# Interface variants of a minibinder against an archaeal Holliday junction resolvase

The starting design is a 68-residue helical minibinder directed at an archaeal Holliday junction resolvase.

Starting design: SPLEEAYGEIEATRRALGRLDIRDLRYLIPRYRFAMGDESASKEQRKAFKKARRKLVKALQEAQEAAQ

Target: MSVYERELKEILSGNREIIERIIKNLDEERKEIYKKIIEYPFITVRAAGSLGIADIVAVRGDISLLIEIKARKEKEILFSHEKGRMQRKAEEMLEKCEKSKVLPIFAFRLKGIRDEAWKIFTIEMKDIEKKDKKIYEKLPKIEISKDGNYIMRWENGMKLSEFISLLNSL

Backbone model:
């Protein structure tokens, strides 16, 4: 499991030591937002190996998430790169999430920045479950580039603090 | 059959193309790309999916330009 997968997993699991480290230099409003996860954390499991549909499964009494992580130094992620492997994986995830009515999440980790380094996206879907509507409607949807493949742009993402604020409002 | 259903979906998409908004297009384009990779599809069916997807991508570009 990459250091980034562990970081996000531990944040969502309410690990106090990890959360205190990442919020150390944030303003008080964002600190309070993150600290609420400690009180009502997700149970998280790494979905590695043969399951292959996502990096993290996060479950809580009010919502469950399948999370794919992309960690890059660049502010744009072209899913057509590497002969389209990322695009095919995202399409497979979309089909499975649509059939199982689970909200898919893409978490973009931008390397080498001093501010919040995580931004959250989802994929355009239909027939969203009532419990997921509040989160889904607010989340940015990954765009389609001129070649018809996904492109994830950092500037369009939702900051992790804002995503957690939505989770806190459920 | 699943392939016959896919063909029916292509025809329905063509009839509805002028009514599809940007969200519909963002939803449909990756689904058609996924269908192109179906190993049970014939060469003819794969070409039909590819052609339909190309029209959807063009429609998305046009819809995005119109929204500017």
């Amino acid at each position: 499991m990459s250091v980034y997968e562990r970081e996000l997993k531990e944040i969502l699991s309410g690990n106090r030591e990890i959360i205190e480290r990442i919020i150390k230099n944030l303003d008080e409003e964002r600190k309070e937002i993150y600290k609420k996860i400690i009180e009502y954390p997700f149970i998280t499991v790494r979905a590695a190996g043969s399951l292959g549909i996502a990096d993290i499964v996060a479950v809580r009494g009010d919502i469950s998430l399948l999370i794919e992580i992309k960690a890059r130094k660049e502010k744009e992620i072209l899913f057509s790169h590497e002969k389209g492997r990322m695009q095919r994986k995202a399409e497979e995830m979309l089909e499975k999430c649509e059939k199982s009515k689970v909200l898919p999440i893409f978490a973009f980790r931008l390397k080498g920045i001093r501010d919040e380094a995580w931004k959250i996206f989802t994929i355009e879907m239909k027939d969203i479950e009532k419990k997921d509507k509040k989160i889904y409607e607010k989340l940015p949807k990954i765009e389609i580039s001129k070649d018809g493949n996904y492109i994830m742009r950092w500037e369009n993402g939702m900051k992790l603090s804002e995503f957690i604020s939505l989770l806190n409002s459920l | 059959s699943p392939l016959e259903e896919a063909y029916g979906e292509i025809e329905a998409t063509r009839r509805a193309l002028g009514r599809l908004d940007i969200r519909d297009l963002r939803y449909l384009i990756p689904r058609y790309r996924f269908a192109m990779g179906d190993e049970s599809a014939s060469k003819e069916q794969r070409k039909a999916f590819k052609k339909a997807r190309r029209k959807l991508v063009k429609a998305l570009q046009e819809a995005q330009e119109a929204a500017q």

The structures, like every effect on binding, are computational predictions and not measurements.

Binder helix 2 forms most of the interface. Its R23, D24, R26 and Y27 meet the target's E124–K126 loop, I29 and P30 lie against target strand residues I144 and Y150, and R31, R33 and F34 face an acidic target helix bearing E91, E92, E95 and E98. From binder helix 3, R53, V57, L60 and Q61 reach the target's I144–G148 segment. Each mutant is built on the baseline, the best design up to that point, and compared with it.

## The center of helix 2 and its surroundings

Together, P30Y and L60W in the binder are expected to lower affinity for the target. In the baseline, P30 rests against target E91 and Y150, and L60 against I144. The mutant cannot be placed reliably on the target. The large aromatic rings may crowd the interface, but their separate effects are unknown.

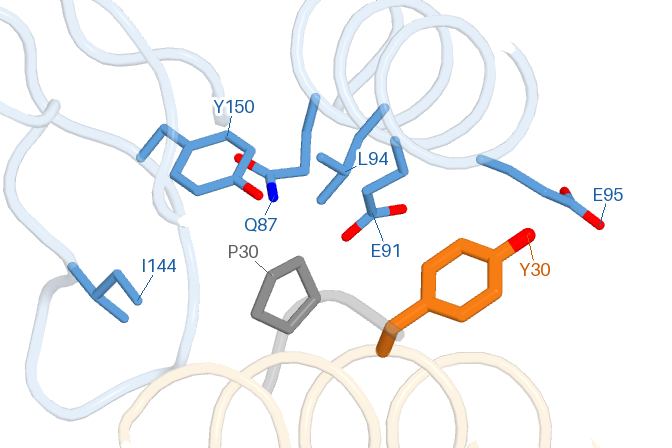
P30Y is shown near target E91, I144 and Y150, with the old side chain in gray, the new one in orange and target residues in blue. Dashes in these pictures mark polar contacts in a single prediction; a bond that most other predictions lack is treated as absent in the text.

R31K is predicted to leave the binder holding the target far more tightly. Arginine forms a salt bridge with target E98, whereas lysine pairs with both E95 and E98 and lies against L94 and E95. Its smaller charged group probably fits better between these glutamates, which sit a helical turn apart. K31 enters the baseline.

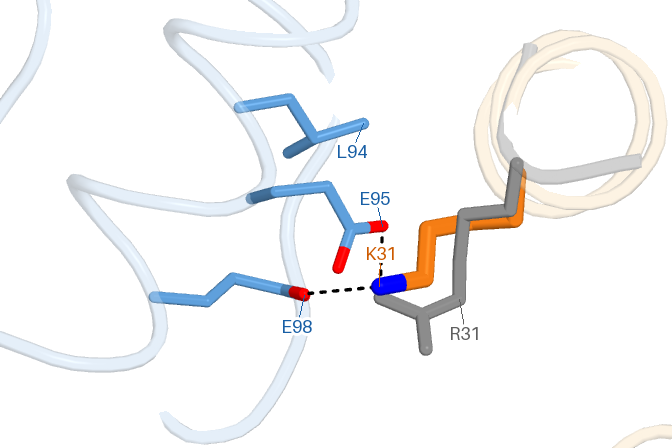
R31K is shown with target L94, E95 and E98.

Relative to the baseline, D21T with Q61F seems to favor complex formation in the model, and both changes are kept. Binder loop position 21 has no persistent contact before or after. Q61, which bonds to the target's K146 backbone in the starting design, no longer holds that contact in this baseline, while F61 lies against S145 and K146. The ring's packing plausibly helps, although neither change is tested alone.

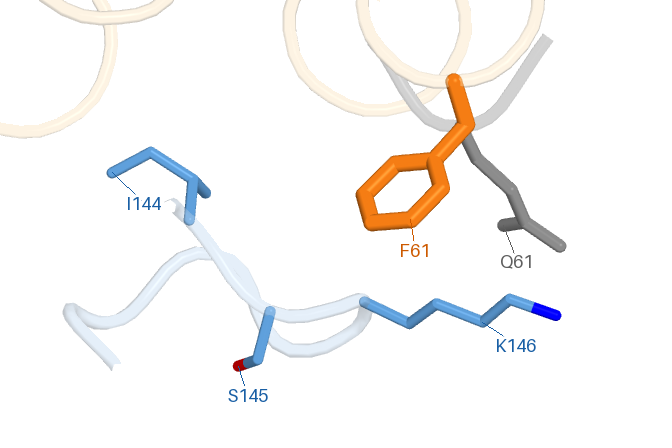
Q61F is shown beside target I144, S145 and K146.

K31R greatly weakens predicted binding to the target. Arginine still reaches target L94 and E98 and adds a hydrogen bond to the E124 backbone, but the E95 salt bridge disappears, as does the packing of binder Y27 against E98. The new bond apparently cannot compensate, and K31 stays.

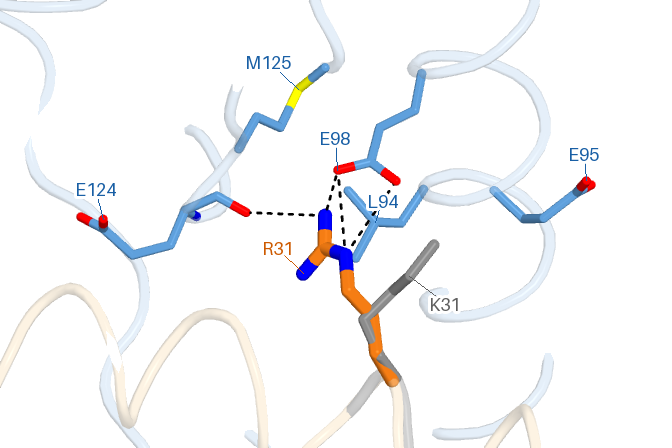
K31R is shown among target L94, E95, E98 and E124.

## Helix 1 and the contacts around the target's E124 loop

R14L in binder helix 1 is expected to raise affinity for the target, and it is carried forward. Neither side chain makes lasting contact with the target, so the contacts do not explain the gain. An effect on the binder's own fold is possible.

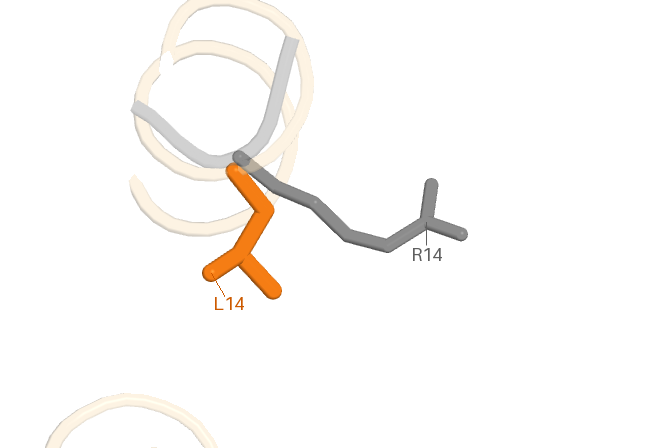
R14L is shown with no target residue near enough to draw.

Y27E with I29A probably leaves the binder, as modelled, holding the target far less tightly. Baseline Y27 hydrogen-bonds to target E98 and lies along E124, M125 and K126, while I29 covers I144 and G148. No dependable arrangement emerges for the mutant. Placing a negative charge near target glutamates and removing hydrophobic surface could each contribute.

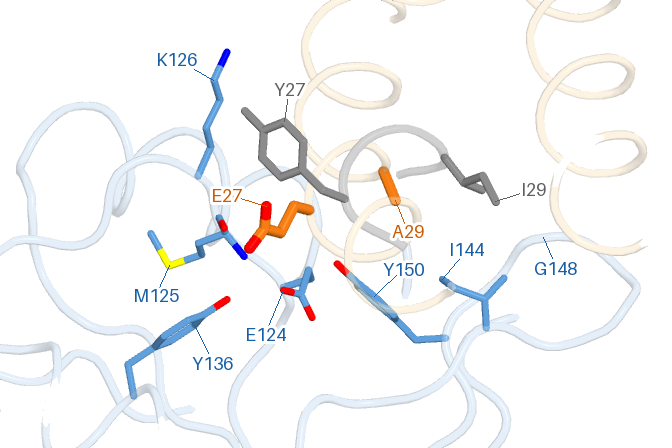
Y27E and I29A are laid onto the baseline's pose, near target E124, M125, K126, I144 and G148.

Relative to the baseline, R23M seems to leave predicted complex formation essentially unaffected. Methionine still lies against target E124 but cannot form arginine's salt bridge. Binder D24 gains a salt bridge with target K126, and binder R26 reaches E143, which may offset the loss. The baseline keeps R23.

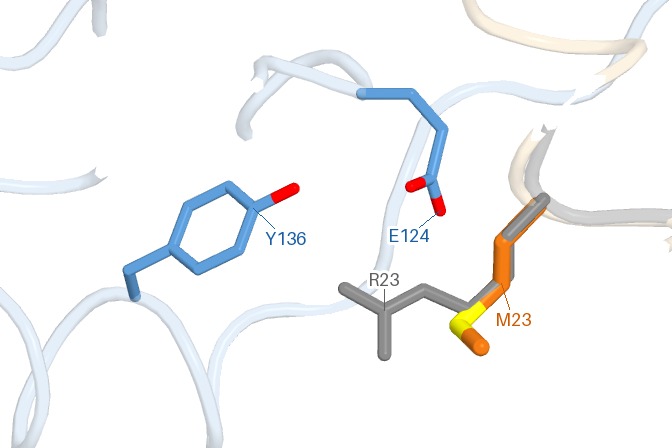
R23M is shown with target E124 and Y136.

R23V leaves computed binding to the target about unchanged and is not adopted. The short valine only grazes target E124, giving up the salt bridge and most of the packing. This suggests that arginine's contacts here contribute little.

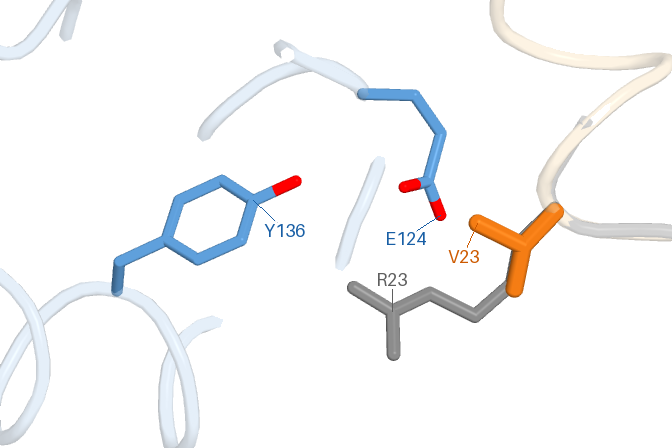
R23V is shown beside target E124 and Y136.

## Helix 2 between the target's helix and strands

P30H in the binder is expected to lower affinity for the target sharply. Proline sits against target Y150, and with histidine in its place the binder has no trustworthy position on the target. A larger, polar ring probably does not fit the space that the compact proline occupies.

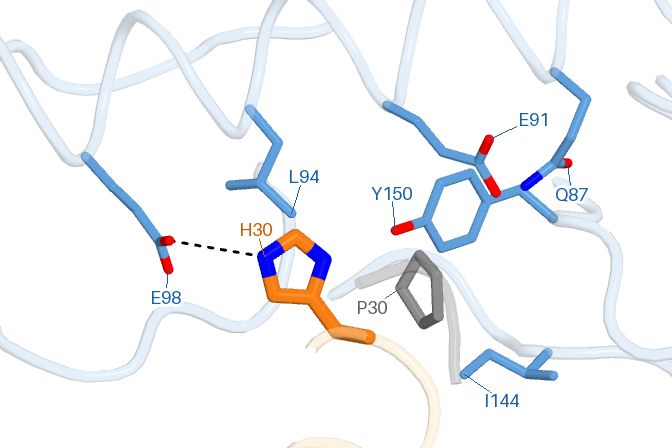
P30H is shown among target E91, L94, I144 and Y150.

Y27T is predicted to leave the binder holding the target less tightly. Threonine retains contact with target E124 and M125 but reaches neither E98 nor K126, and binder K31 loses its L94 contact and E95 salt bridge. Binder R23 and R26 form new polar contacts with the target loop, but these apparently do not replace a tyrosine spanning loop and helix.

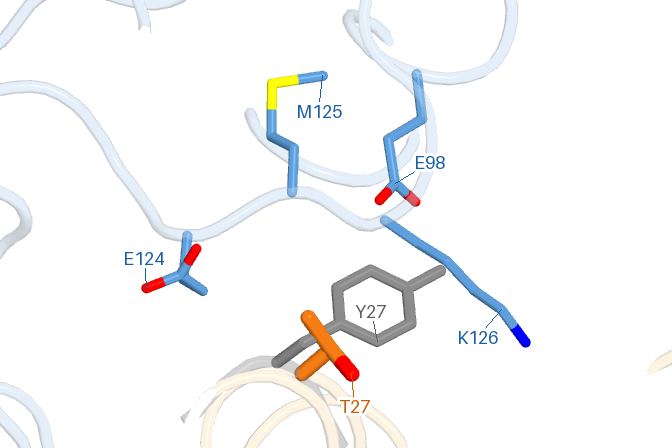
Y27T is shown with target E98, E124, M125 and K126.

Relative to the baseline, R23K with Y27I seems to disfavor complex formation in the model. Isoleucine preserves packing along target E124–K126 but loses E98, and binder K31 parts from L94. K23 touches target E124 without a salt bridge, which binder R26 now supplies, and binder V57 gains contact with K146. Losing tyrosine's reach and hydroxyl is the likelier cause, given Y27T, though this pair does not isolate it.

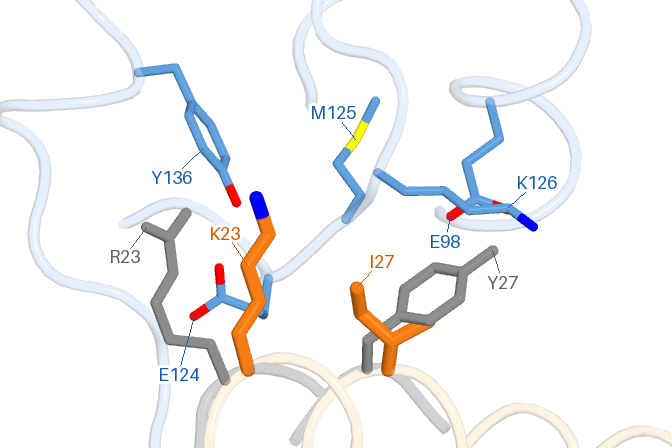
Y27I and R23K are shown near target E98, E124, M125 and K126.

K31R, now made in the baseline containing L14, again greatly weakens predicted binding. Arginine keeps target L94 and E98 but loses E95, and binder Y27 loses both its hydrogen bond and its packing with E98. The repeat suggests that lysine lets positions 27 and 31 share E98 in a way that arginine, despite its equal charge, does not.

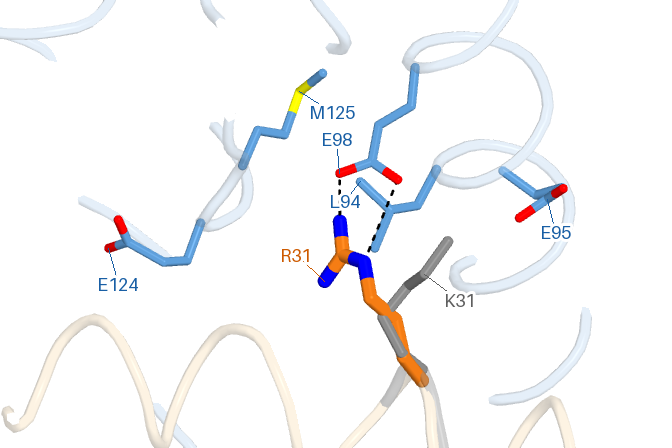
K31R is shown with target L94, E95, E98 and M125.

R33K in the binder is expected to leave affinity for the target roughly intact. Lysine preserves the salt bridge with target E91 and the hydrogen bond to N149. It gives up contact with Q87 but avoids the nearby positive charge of R88, while binder D24 pairs with target K126. Either basic residue appears adequate, and R33 stays.

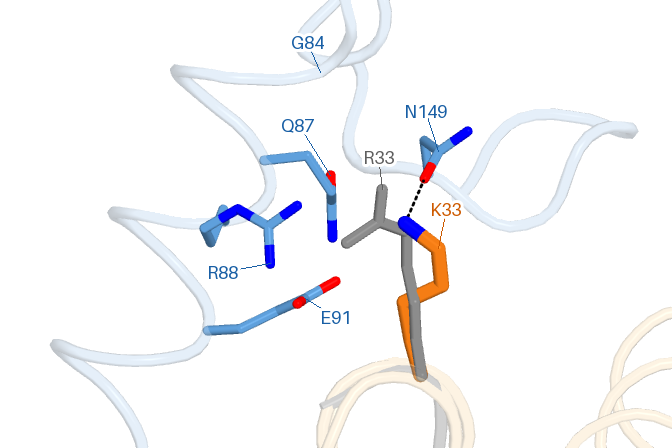
R33K is shown among target Q87, R88, E91 and N149.

## The target's strands and adjoining loops

R53Y with V57L probably leaves the binder, as modelled, holding the target less tightly. R53 hydrogen-bonds to the backbone of target D147 and G148, whereas tyrosine keeps only the D147 bond. L57 presses against G148, which valine merely brushes. Binder I29 loses G148 and R33 loses Q87, although P30 gains L94 and R33 bonds to the D147 backbone. A poorer fit around this target turn is plausible, but cannot be assigned to either change.

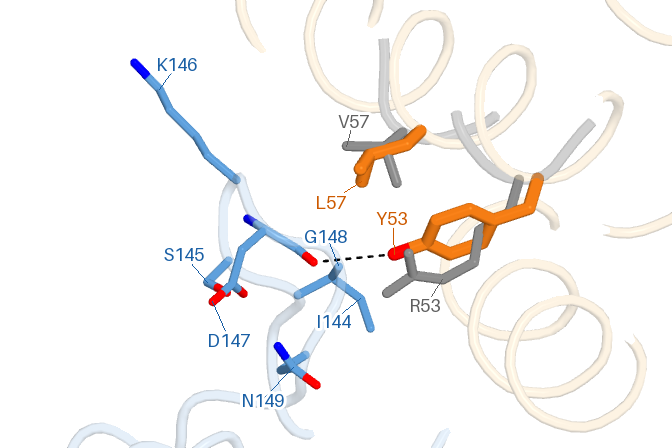
R53Y and V57L are shown along target I144 to N149.

Relative to the baseline, P30I seems to strongly disfavor predicted complex formation. Isoleucine touches target E91 and I144 as well as Y150, yet contacts disappear elsewhere: binder K31 with L94, F34 with E92, and R53 with the D147 backbone. The branched side chain may wedge the surfaces apart, consistent with the other bulky replacements at this position.

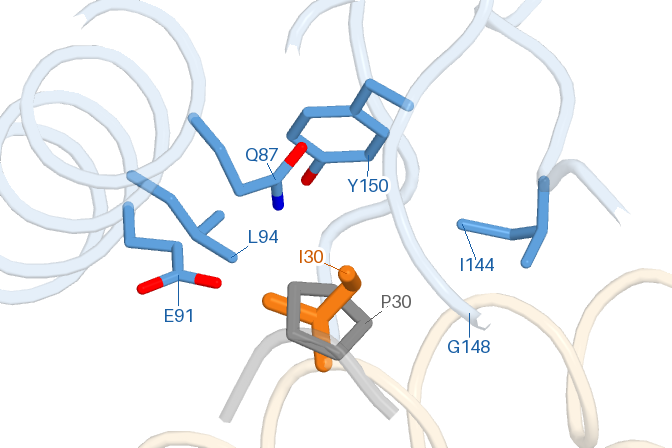
P30I is shown among target E91, L94, I144 and Y150.

R26F greatly weakens computed binding to the target. Phenylalanine keeps arginine's contacts with target E124 and I144 and adds E143, so lost packing does not account for the result. A flexible, positive side chain may suit these acidic surroundings better than a nonpolar ring.

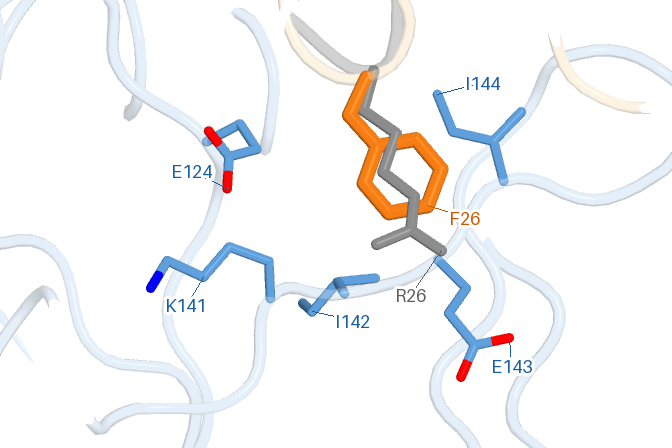
R26F is shown beside target E124, E143 and I144.

Together, R23E and F61H in the binder are expected to leave affinity for the target about the same, and neither is kept. E23 touches target E124 without a salt bridge, and H61 retains K146 but not S145. Binder D24 pairs with target K126 and binder V57 settles against G148, possibly balancing those losses.

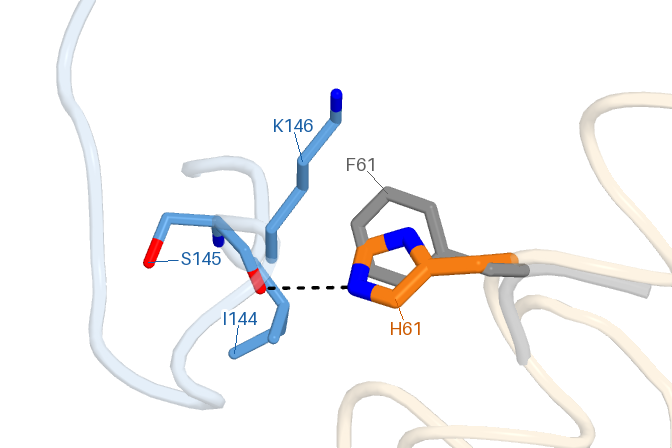
F61H is shown with target I144, S145 and K146.

R23K with F49L is predicted to leave the binder holding the target more tightly, and both changes are kept. K23 maintains the packing and salt bridge with target E124, although it approaches the similarly charged K141. Position 49, in binder helix 3, has no persistent target contact with either residue, while binder P2 newly touches target E95. These contacts do not clearly explain the gain, and neither change can be credited alone.

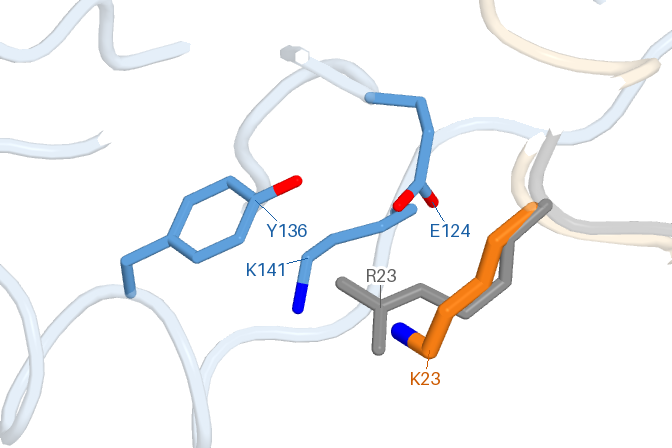
R23K is shown near target E124, Y136 and K141.

## The interface as a whole

The best design overall carries R14L, D21T, R23K, R31K, F49L and Q61F. Its interface is modelled with confidence, and it is predicted to bind far better than the starting design.

Final design: SPLEEAYGEIEATLRALGRLTIKDLRYLIPKYRFAMGDESASKEQRKALKKARRKLVKALFEAQEAAQ

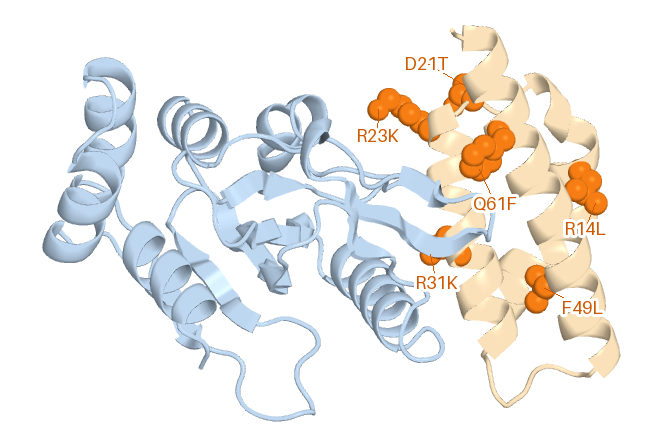
The final complex is shown with the target in pale blue, the binder in pale orange and side chains that differ from the start as orange spheres.

The predictions favor a binder whose helix 2 meets this acidic surface with well-placed positive charges and a close fit. Binder position 31 favors lysine, pairing with target E95 and E98. Position 27 favors tyrosine, linking E98 to the E124–K126 loop, position 30 a compact proline against Y150, and position 26 arginine over phenylalanine. Position 33 accepts arginine or lysine opposite target E91, while position 23 tolerates varied chemistry.

Along the target's I144–G148 segment, the favored design has hydrophobic I29 and L60, aromatic F61 and backbone-bonding R53, although the evidence for each comes from paired changes. Binder F34 lies against the acidic helix but is untested. The predictions argue against bulk at position 30, arginine at 31, shorter side chains at 27 and a nonpolar ring at 26, even where the replacement adds contacts of its own.